Target, a DUF2922 domain-containing protein from Bacilli: MKEVLQLSFLTSASKAVHLQIQNPKQPVDPVAVNAAMDAIVGSDIFLFPTGRIIKKVAAKVNTSDTSILTLP

Starting binder, a 123-residue nanobody: QVQLQESGGGLVQAGGSLRLSCAASERTISSYSTGWFRQAPGREREFLAQIIGPIGFLYYAESVKDRTTISRDNAKNTVYLEMNNLNADDTGIYFCAAGRRPGRALGDEDDYWGQGTQVTVSS

In silico complex, binder last:
Amino acid sequence: MKEVLQLSFLTSASKAVHLQIQNPKQPVDPVAVNAAMDAIVGSDIFLFPTGRIIKKVAAKVNTSDTSILTLP
Amino acid sequence: QVQLQESGGGLVQAGGSLRLSCAASERTISSYSTGWFRQAPGREREFLAQIIGPIGFLYYAESVKDRTTISRDNAKNTVYLEMNNLNADDTGIYFCAAGRRPGRALGDEDDYWGQGTQVTVSS
Repeated sequence: MKEVLQLSFLTSASKAVHLQIQNPKQPVDPVAVNAAMDAIVGSDIFLFPTGRIIKKVAAKVNTSDTSILTLP
Repeated sequence: QVQLQESGGGLVQAGGSLRLSCAASERTISSYSTGWFRQAPGREREFLAQIIGPIGFLYYAESVKDRTTISRDNAKNTVYLEMNNLNADDTGIYFCAAGRRPGRALGDEDDYWGQGTQVTVSS
């Protein structure tokens, strides 16, 4: 099973930016994620072509899995 | 000071995949933001993906995010780029770049740049 945690933010040019973490530590705690996103916004250390991160937007976990079917 | 060496380029069939490697001279690649760019003849250098700092945040250009994966092997001090479903528009020179400020987007003249590796997509 593969999981990707995607953190979405708005930049100062009003464009979305998406930061991903592969195989995040389980379980994904929404409180901890929210605090980390607030820290990212407050730190003001991220600078993208569309500007600095000014606002958190969303967090989501994408999950994928592959199972081999045993045929009769 | 870090030196970057790309490898894995060459001729690829349309619909195929590429896997490029970027080996860094310093053993602490995880302290850098490292990423990939490409440049077709007569065009501006285009950002593809970067992996940011010790945590390893992944950041992708929207145009390629659905078919591109960047990864890092800290033990080998190497960053990789995989891209699937290649077409003729993917032809170009692929560059590895690194910057010591992990939260900063790559692409500046002051970043460390490899010499590039040619990828040519044939139909």

The site on the target comprises a strand (H18, L19, Q20, I21, Q22), the helix residue I40 and a hydrophobic loop (I45, F46, L47, F48, P49). Numbering is sequential along each chain and follows no antibody scheme.

In the starting binder, I52, F57, L58 and Y59 of CDR2 span the strand and loop, and framework residue Y60 touches target Q20. G103 and A105 of CDR3 form backbone hydrogen bonds with target L47. All structures and binding effects described here are computed predictions, not measurements. Each candidate is made from, and compared with, the best design so far, called the incumbent.

## Candidate 1

If F57T/A105V goes into the binder, is the complex more or less stable?

Result: Far less stable, by prediction. Binder F57 lies against a hydrophobic patch of target L19, I21, I40 and F46, while binder A105 meets target F48 and P49. The candidate has no reliable modelled placement. Small, polar threonine probably covers the patch poorly, and valine may crowd the loop, but the effects cannot be separated. The starting design remains the incumbent.

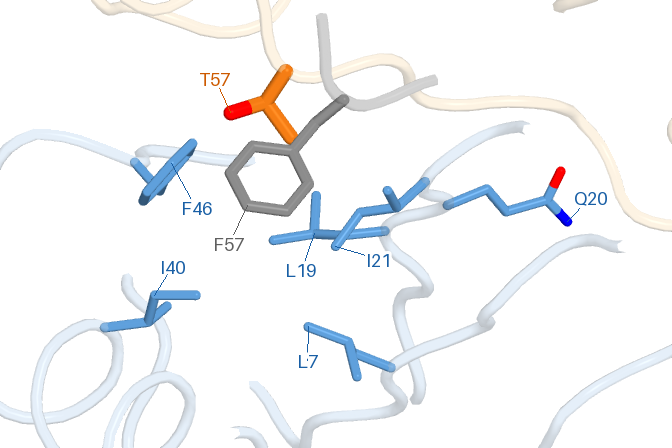
F57T beside target L19, I21, I40 and F46, with the old side chain gray, the new one orange and target residues blue. Dashes in these pictures mark polar contacts in a single prediction; a bond that most other predictions lack is treated as absent in the text.

## Candidate 2

Does I52S/F57K weaken binding?

Result: Yes, predicted binding falls sharply. Binder I52 normally rests against target F46 and F48, next to the patch under binder F57, but this candidate cannot be placed with confidence. Serine offers less nonpolar surface, and lysine would bring a charge among hydrophobic side chains. Either could be responsible, and neither is kept.

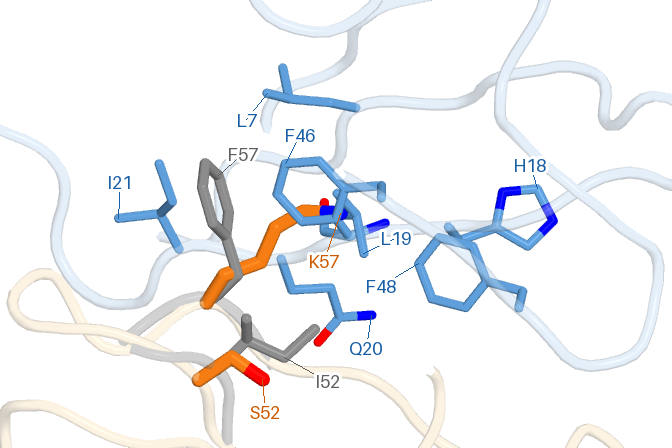
I52S/F57K laid onto the incumbent's pose, near target L19, I21, F46 and F48.

## Candidate 3

Does G107T tend to improve or spoil binding?

Result: It seems to do neither in the prediction. This CDR3 position makes no lasting contact with the target as glycine or as threonine, so the added side chain probably has nothing to engage. The incumbent keeps G107.

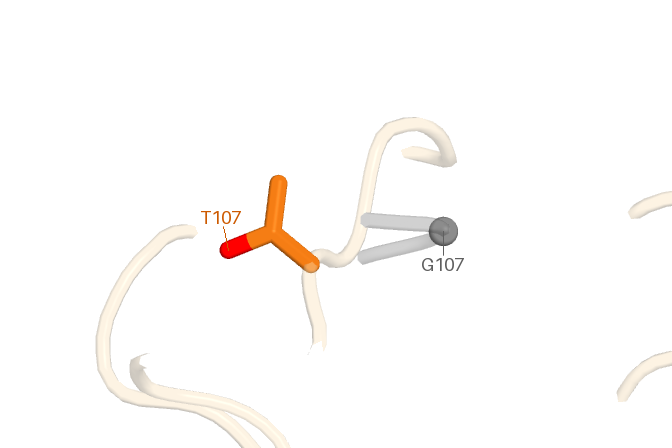
G107T, with the old binder laid onto the new pose and no target residue close enough to draw.

## Candidate 4

With I29V/G103Y in the binder, is the complex more or less stable?

Result: More stable, as modelled. Binder Y103 keeps the backbone hydrogen bond that glycine makes with target L47 and adds contact with target I45 and F46. An aromatic ring can cover nonpolar surface that glycine leaves bare. Position 29, in CDR1, has no steady target contact before or after, so G103Y is the likelier cause, though it is not tested alone. Both edits enter the incumbent.

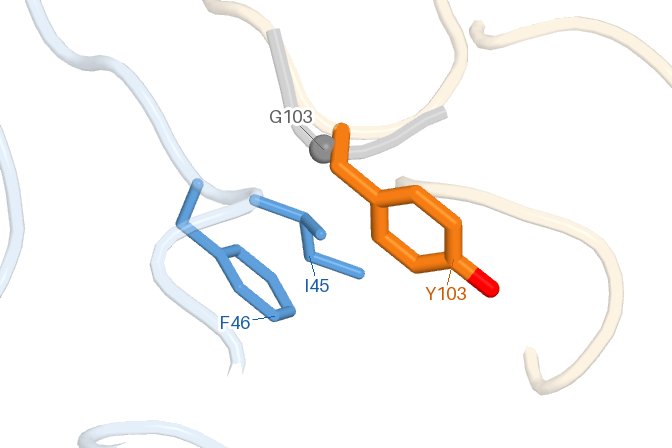
G103Y beside target I45 and F46.

## Candidate 5

Does L58T/Y103V weaken binding?

Result: Yes, the predicted loss is large. Binder L58 forms a backbone hydrogen bond with target Q20 and lies along Q20 and Q22, while binder Y103 covers target I45 and F46. No dependable pose emerges after the edits. Both replacements are shorter and branch near the backbone, so they may fall short of those surfaces. The incumbent stands.

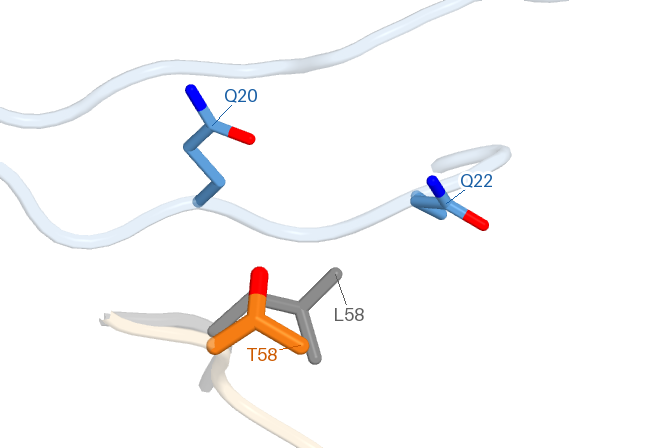
L58T laid onto the incumbent's pose, beside target Q20 and Q22.

## Candidate 6

Is F57Y likely to improve or spoil binding?

Result: It is predicted to spoil it badly. In the incumbent, F57 touches target L19, I21 and F46, and with tyrosine the binder's placement becomes uncertain. The only addition is a hydroxyl, which suggests that the patch lacks either room or a hydrogen-bonding partner at the tip of the ring. F57 stays.

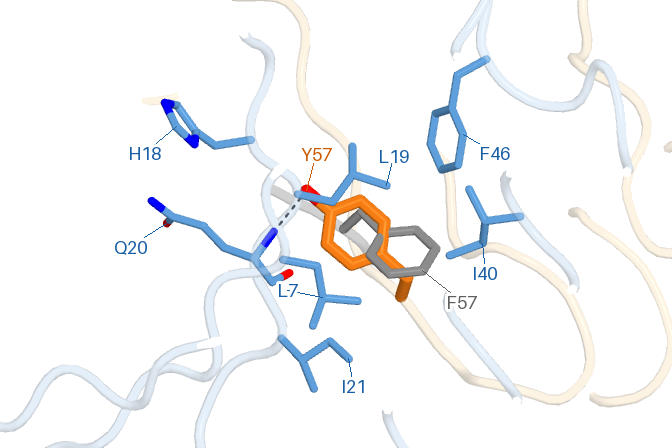
F57Y among target L19, I21, I40 and F46.

## Candidate 7

If the binder takes F57Q/L58Q, does the complex gain or lose stability?

Result: It loses a great deal of predicted stability. The incumbent's F57 meets target L19, I21 and F46, and its L58 pairs with the strand at target Q20. The candidate yields no trustworthy arrangement to compare. Glutamine's amide is costly to bury without partners, a plausible problem at position 57, although either edit may contribute. Both are dropped.

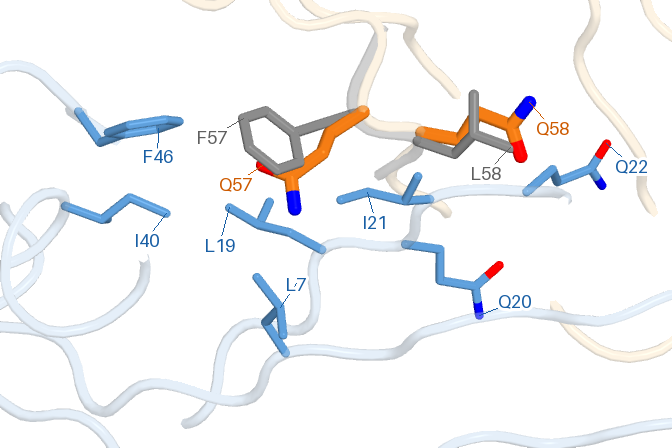
F57Q/L58Q laid onto the incumbent's pose, near target L19, Q20, I21, Q22 and F46.

## Candidate 8

Does F57L/R104V weaken binding?

Result: Yes, severely, according to the prediction. Before the edits, binder F57 sits on its hydrophobic patch and binder R104 leans on target L47. Afterwards the model settles on no clear pose. Leucine is nonpolar but lacks the broad face of a ring, and valine lacks arginine's reach, so either may fit poorly. The incumbent is unchanged.

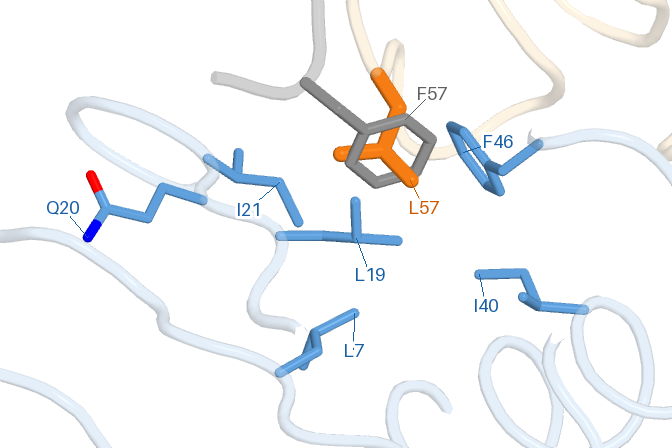
F57L beside target L19, I21, I40 and F46.

## Candidate 9

Does I55E/D110S tend to help or harm binding?

Result: It helps predicted binding. Neither position 55 in CDR2 nor position 110 in CDR3 touches the target consistently, before or after, so the contacts do not explain the gain. The pair adds a negative charge to one binder loop and removes one from another. Both edits are carried forward.

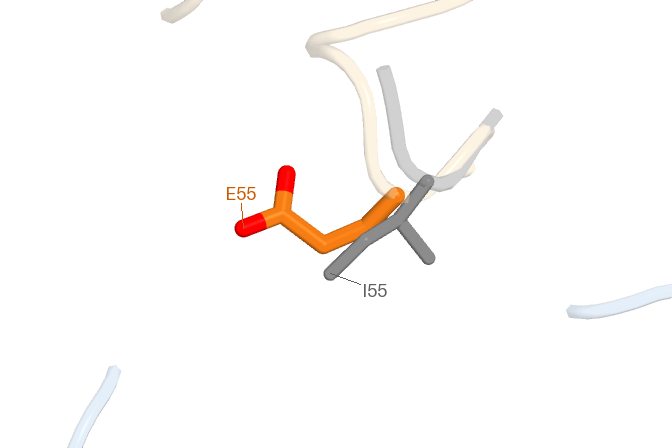
I55E, with no target residue near enough to be shown.

## Candidate 10

If I52M goes into the binder, is the complex more or less stable?

Result: The computed complex is more stable. Binder M52 touches target F46 and F48, just as isoleucine does. With the partners unchanged, the gain probably comes from fit: methionine is longer, unbranched and flexible, and its sulfur interacts well with aromatic rings. M52 joins the incumbent.

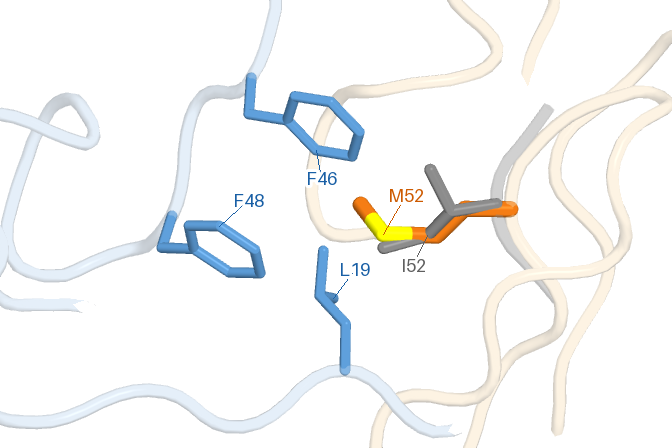
I52M beside target L19, F46 and F48.

## Candidate 11

Does F57M/A105M weaken binding?

Result: Yes, modelled binding is far weaker. Binder M57 retains target L19, I21 and F46 but loses I40. Binder M105 still touches target F48 and P49, yet both it and binder Y103 lose their backbone hydrogen bonds to target L47. The bulkier residue at 105 may push CDR3 off the loop, though the pairing leaves that unproven.

Elsewhere, binder M52 parts from target F48 and binder Y60 from target Q20. New contacts from binder L58 to target Q22 and from binder Y59 to target L19 do not compensate, and the incumbent stands.

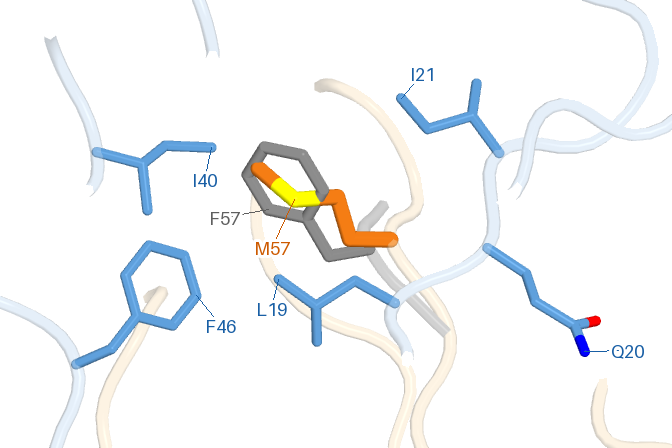
F57M among target L19, I21, I40 and F46.

## Candidate 12

Would L58D/Y103L improve or spoil binding?

Result: It is expected to spoil it greatly. In the incumbent, L58 rests along target Q20 and Y103 against target I45 and F46, each also making a backbone hydrogen bond. The candidate's position on the target is unresolved. Aspartate may be hard to strip of water beside the strand, and leucine may not replace the ring's surface. Neither edit is kept.

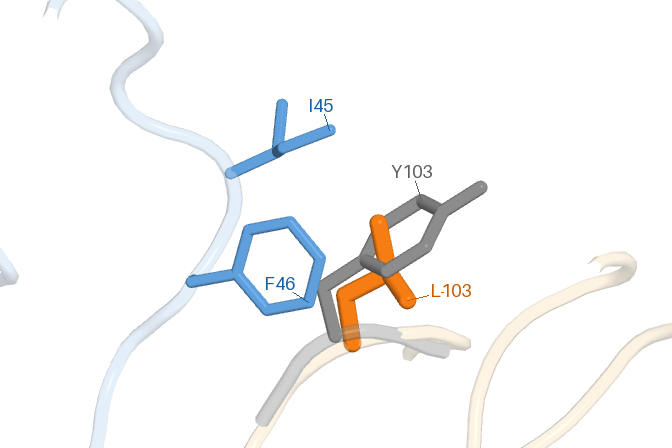
Y103L beside target I45 and F46.

## Candidate 13

Does M52W/Y59T make the complex more or less stable?

Result: Less stable, in the model. Binder W52 keeps target F46 and F48 and also reaches L19. Binder T59 gives up tyrosine's contact with target F48 for a hydrogen bond to the backbone of target H18. Meanwhile, binder F57 loses target I40, and binder L58 no longer nestles against target Q20. The new interactions may come at the cost of how the rest of CDR2 sits. The incumbent keeps M52 and Y59.

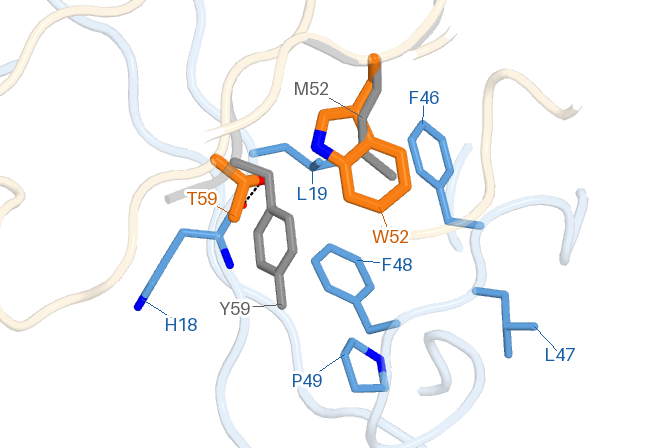
M52W/Y59T near target H18, L19, F46 and F48.

## Candidate 14

Does F57V weaken binding?

Result: Yes, it is predicted to. Where binder F57 spans target L19, I21, I40 and F46, valine reaches only L19, which binder Y59 now touches too. Valine seems too short to cover the patch. The setback is milder than with F57Y, perhaps because empty space is easier to tolerate here than an extra hydroxyl. F57 is retained.

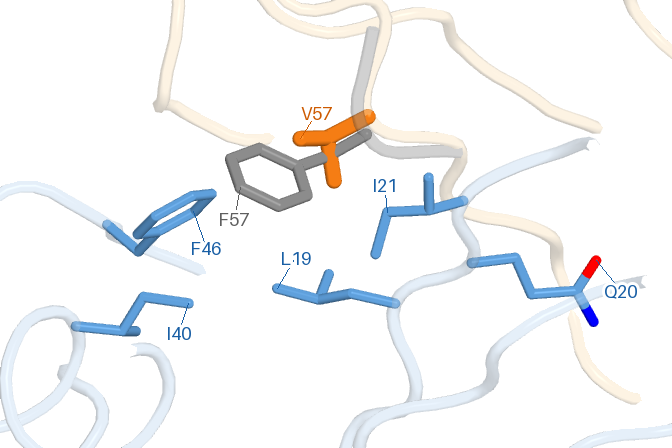
F57V beside target L19, I21, I40 and F46.

## Candidate 15

Does M52R tend to improve or spoil binding?

Result: It spoils predicted binding by a wide margin. Binder M52 lies against target F46 and F48, and with arginine no convincing complex is modelled. Arginine is also long and flexible, but its bulky, charged tip is probably costly to bury in these nonpolar surroundings. The edit is dropped.

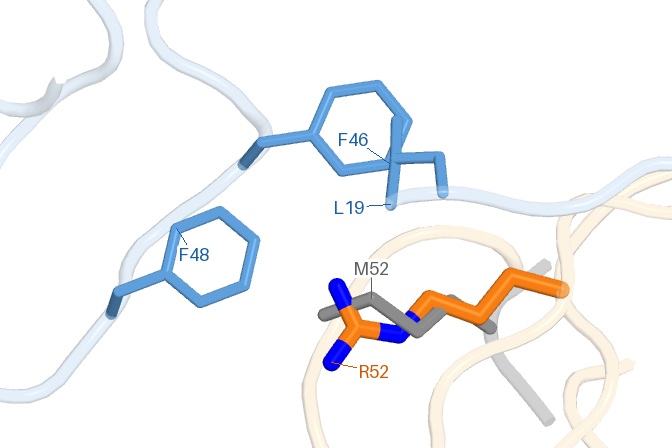
M52R near target L19, F46 and F48.

## Candidate 16

With Y59D/A105P in the binder, does stability rise or fall?

Result: Predicted stability falls steeply. Binder Y59 and A105 both touch target F48, and A105 also meets target P49 and bonds to the backbone of target L47. The candidate cannot be positioned reliably. Proline has no backbone NH to donate and may disrupt that bond, while aspartate replaces an aromatic contact with a charge. Either could explain the loss, and the incumbent stands.

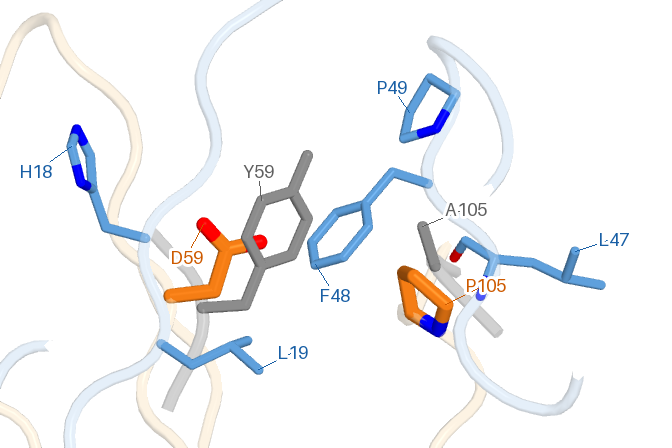
Y59D/A105P near target H18, L19, L47, F48 and P49.

## Candidate 17

Does G56L weaken binding?

Result: No, predicted binding looks unaffected. Binder position 56 only grazes target Q20, whether it holds glycine or leucine, so the extra bulk probably buries little surface. Binder L58 gains contact with target Q22 without evident benefit. The incumbent keeps G56.

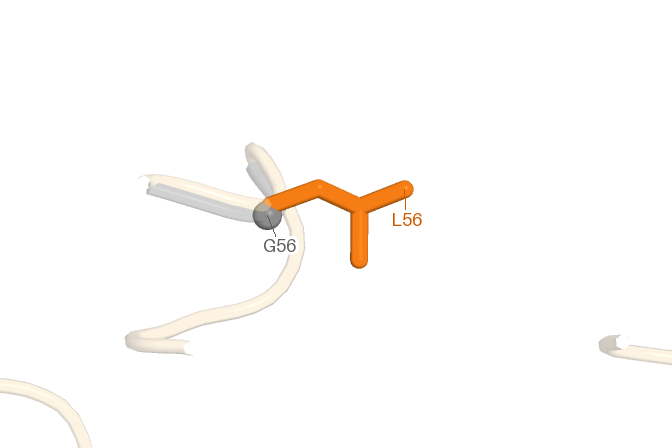
G56L, with no target residue close enough to appear.

## The best design

The overall best is candidate 10, which carries I29V/I52M/I55E/G103Y/D110S. Its predicted binding is far better than that of the starting design, and its interface is modelled with confidence.

Final sequence: QVQLQESGGGLVQAGGSLRLSCAASERTVSSYSTGWFRQAPGREREFLAQIMGPEGFLYYAESVKDRTTISRDNAKNTVYLEMNNLNADDTGIYFCAAGRRPYRALGDESDYWGQGTQVTVSS

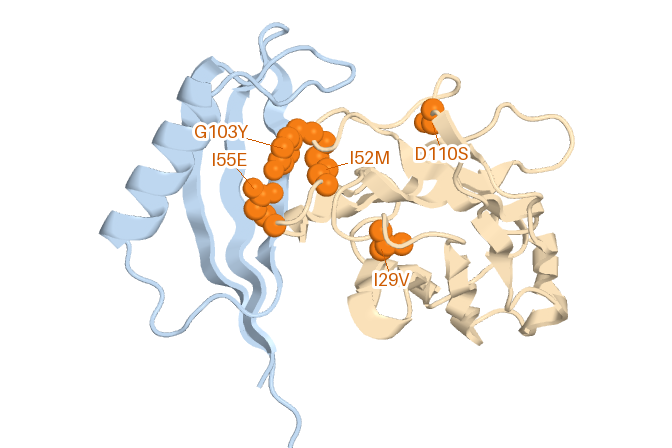
The whole final complex, with the target pale blue, the binder pale orange and side chains that differ from the start as orange spheres.

## What this target wants

The predictions favor a binder that combines well-fitted hydrophobic side chains with backbone hydrogen bonds, from binder L58 to target Q20 and from binder Y103 and A105 to target L47.

In CDR2, they favor phenylalanine at 57 to span target L19, I21, I40 and F46, and flexible, nonpolar methionine at 52 against target F46 and F48. Single edits support both choices. Paired edits suggest, less firmly, tyrosine at 103 over target I45 and F46, small alanine at 105, leucine at 58 and tyrosine at 59. Binder Y60 and R104 complete the interface at target Q20 and L47, respectively. Binder E55 and S110 help as a pair for no visible reason, while the edits tried at 56 and 107 make little difference.

The predictions argue against charge at 52 and against polar or smaller side chains at 57, where even tyrosine fares poorly. More tentatively, they disfavor polar replacements at 58, loss of the ring at 59 or 103, and bulk or proline at 105.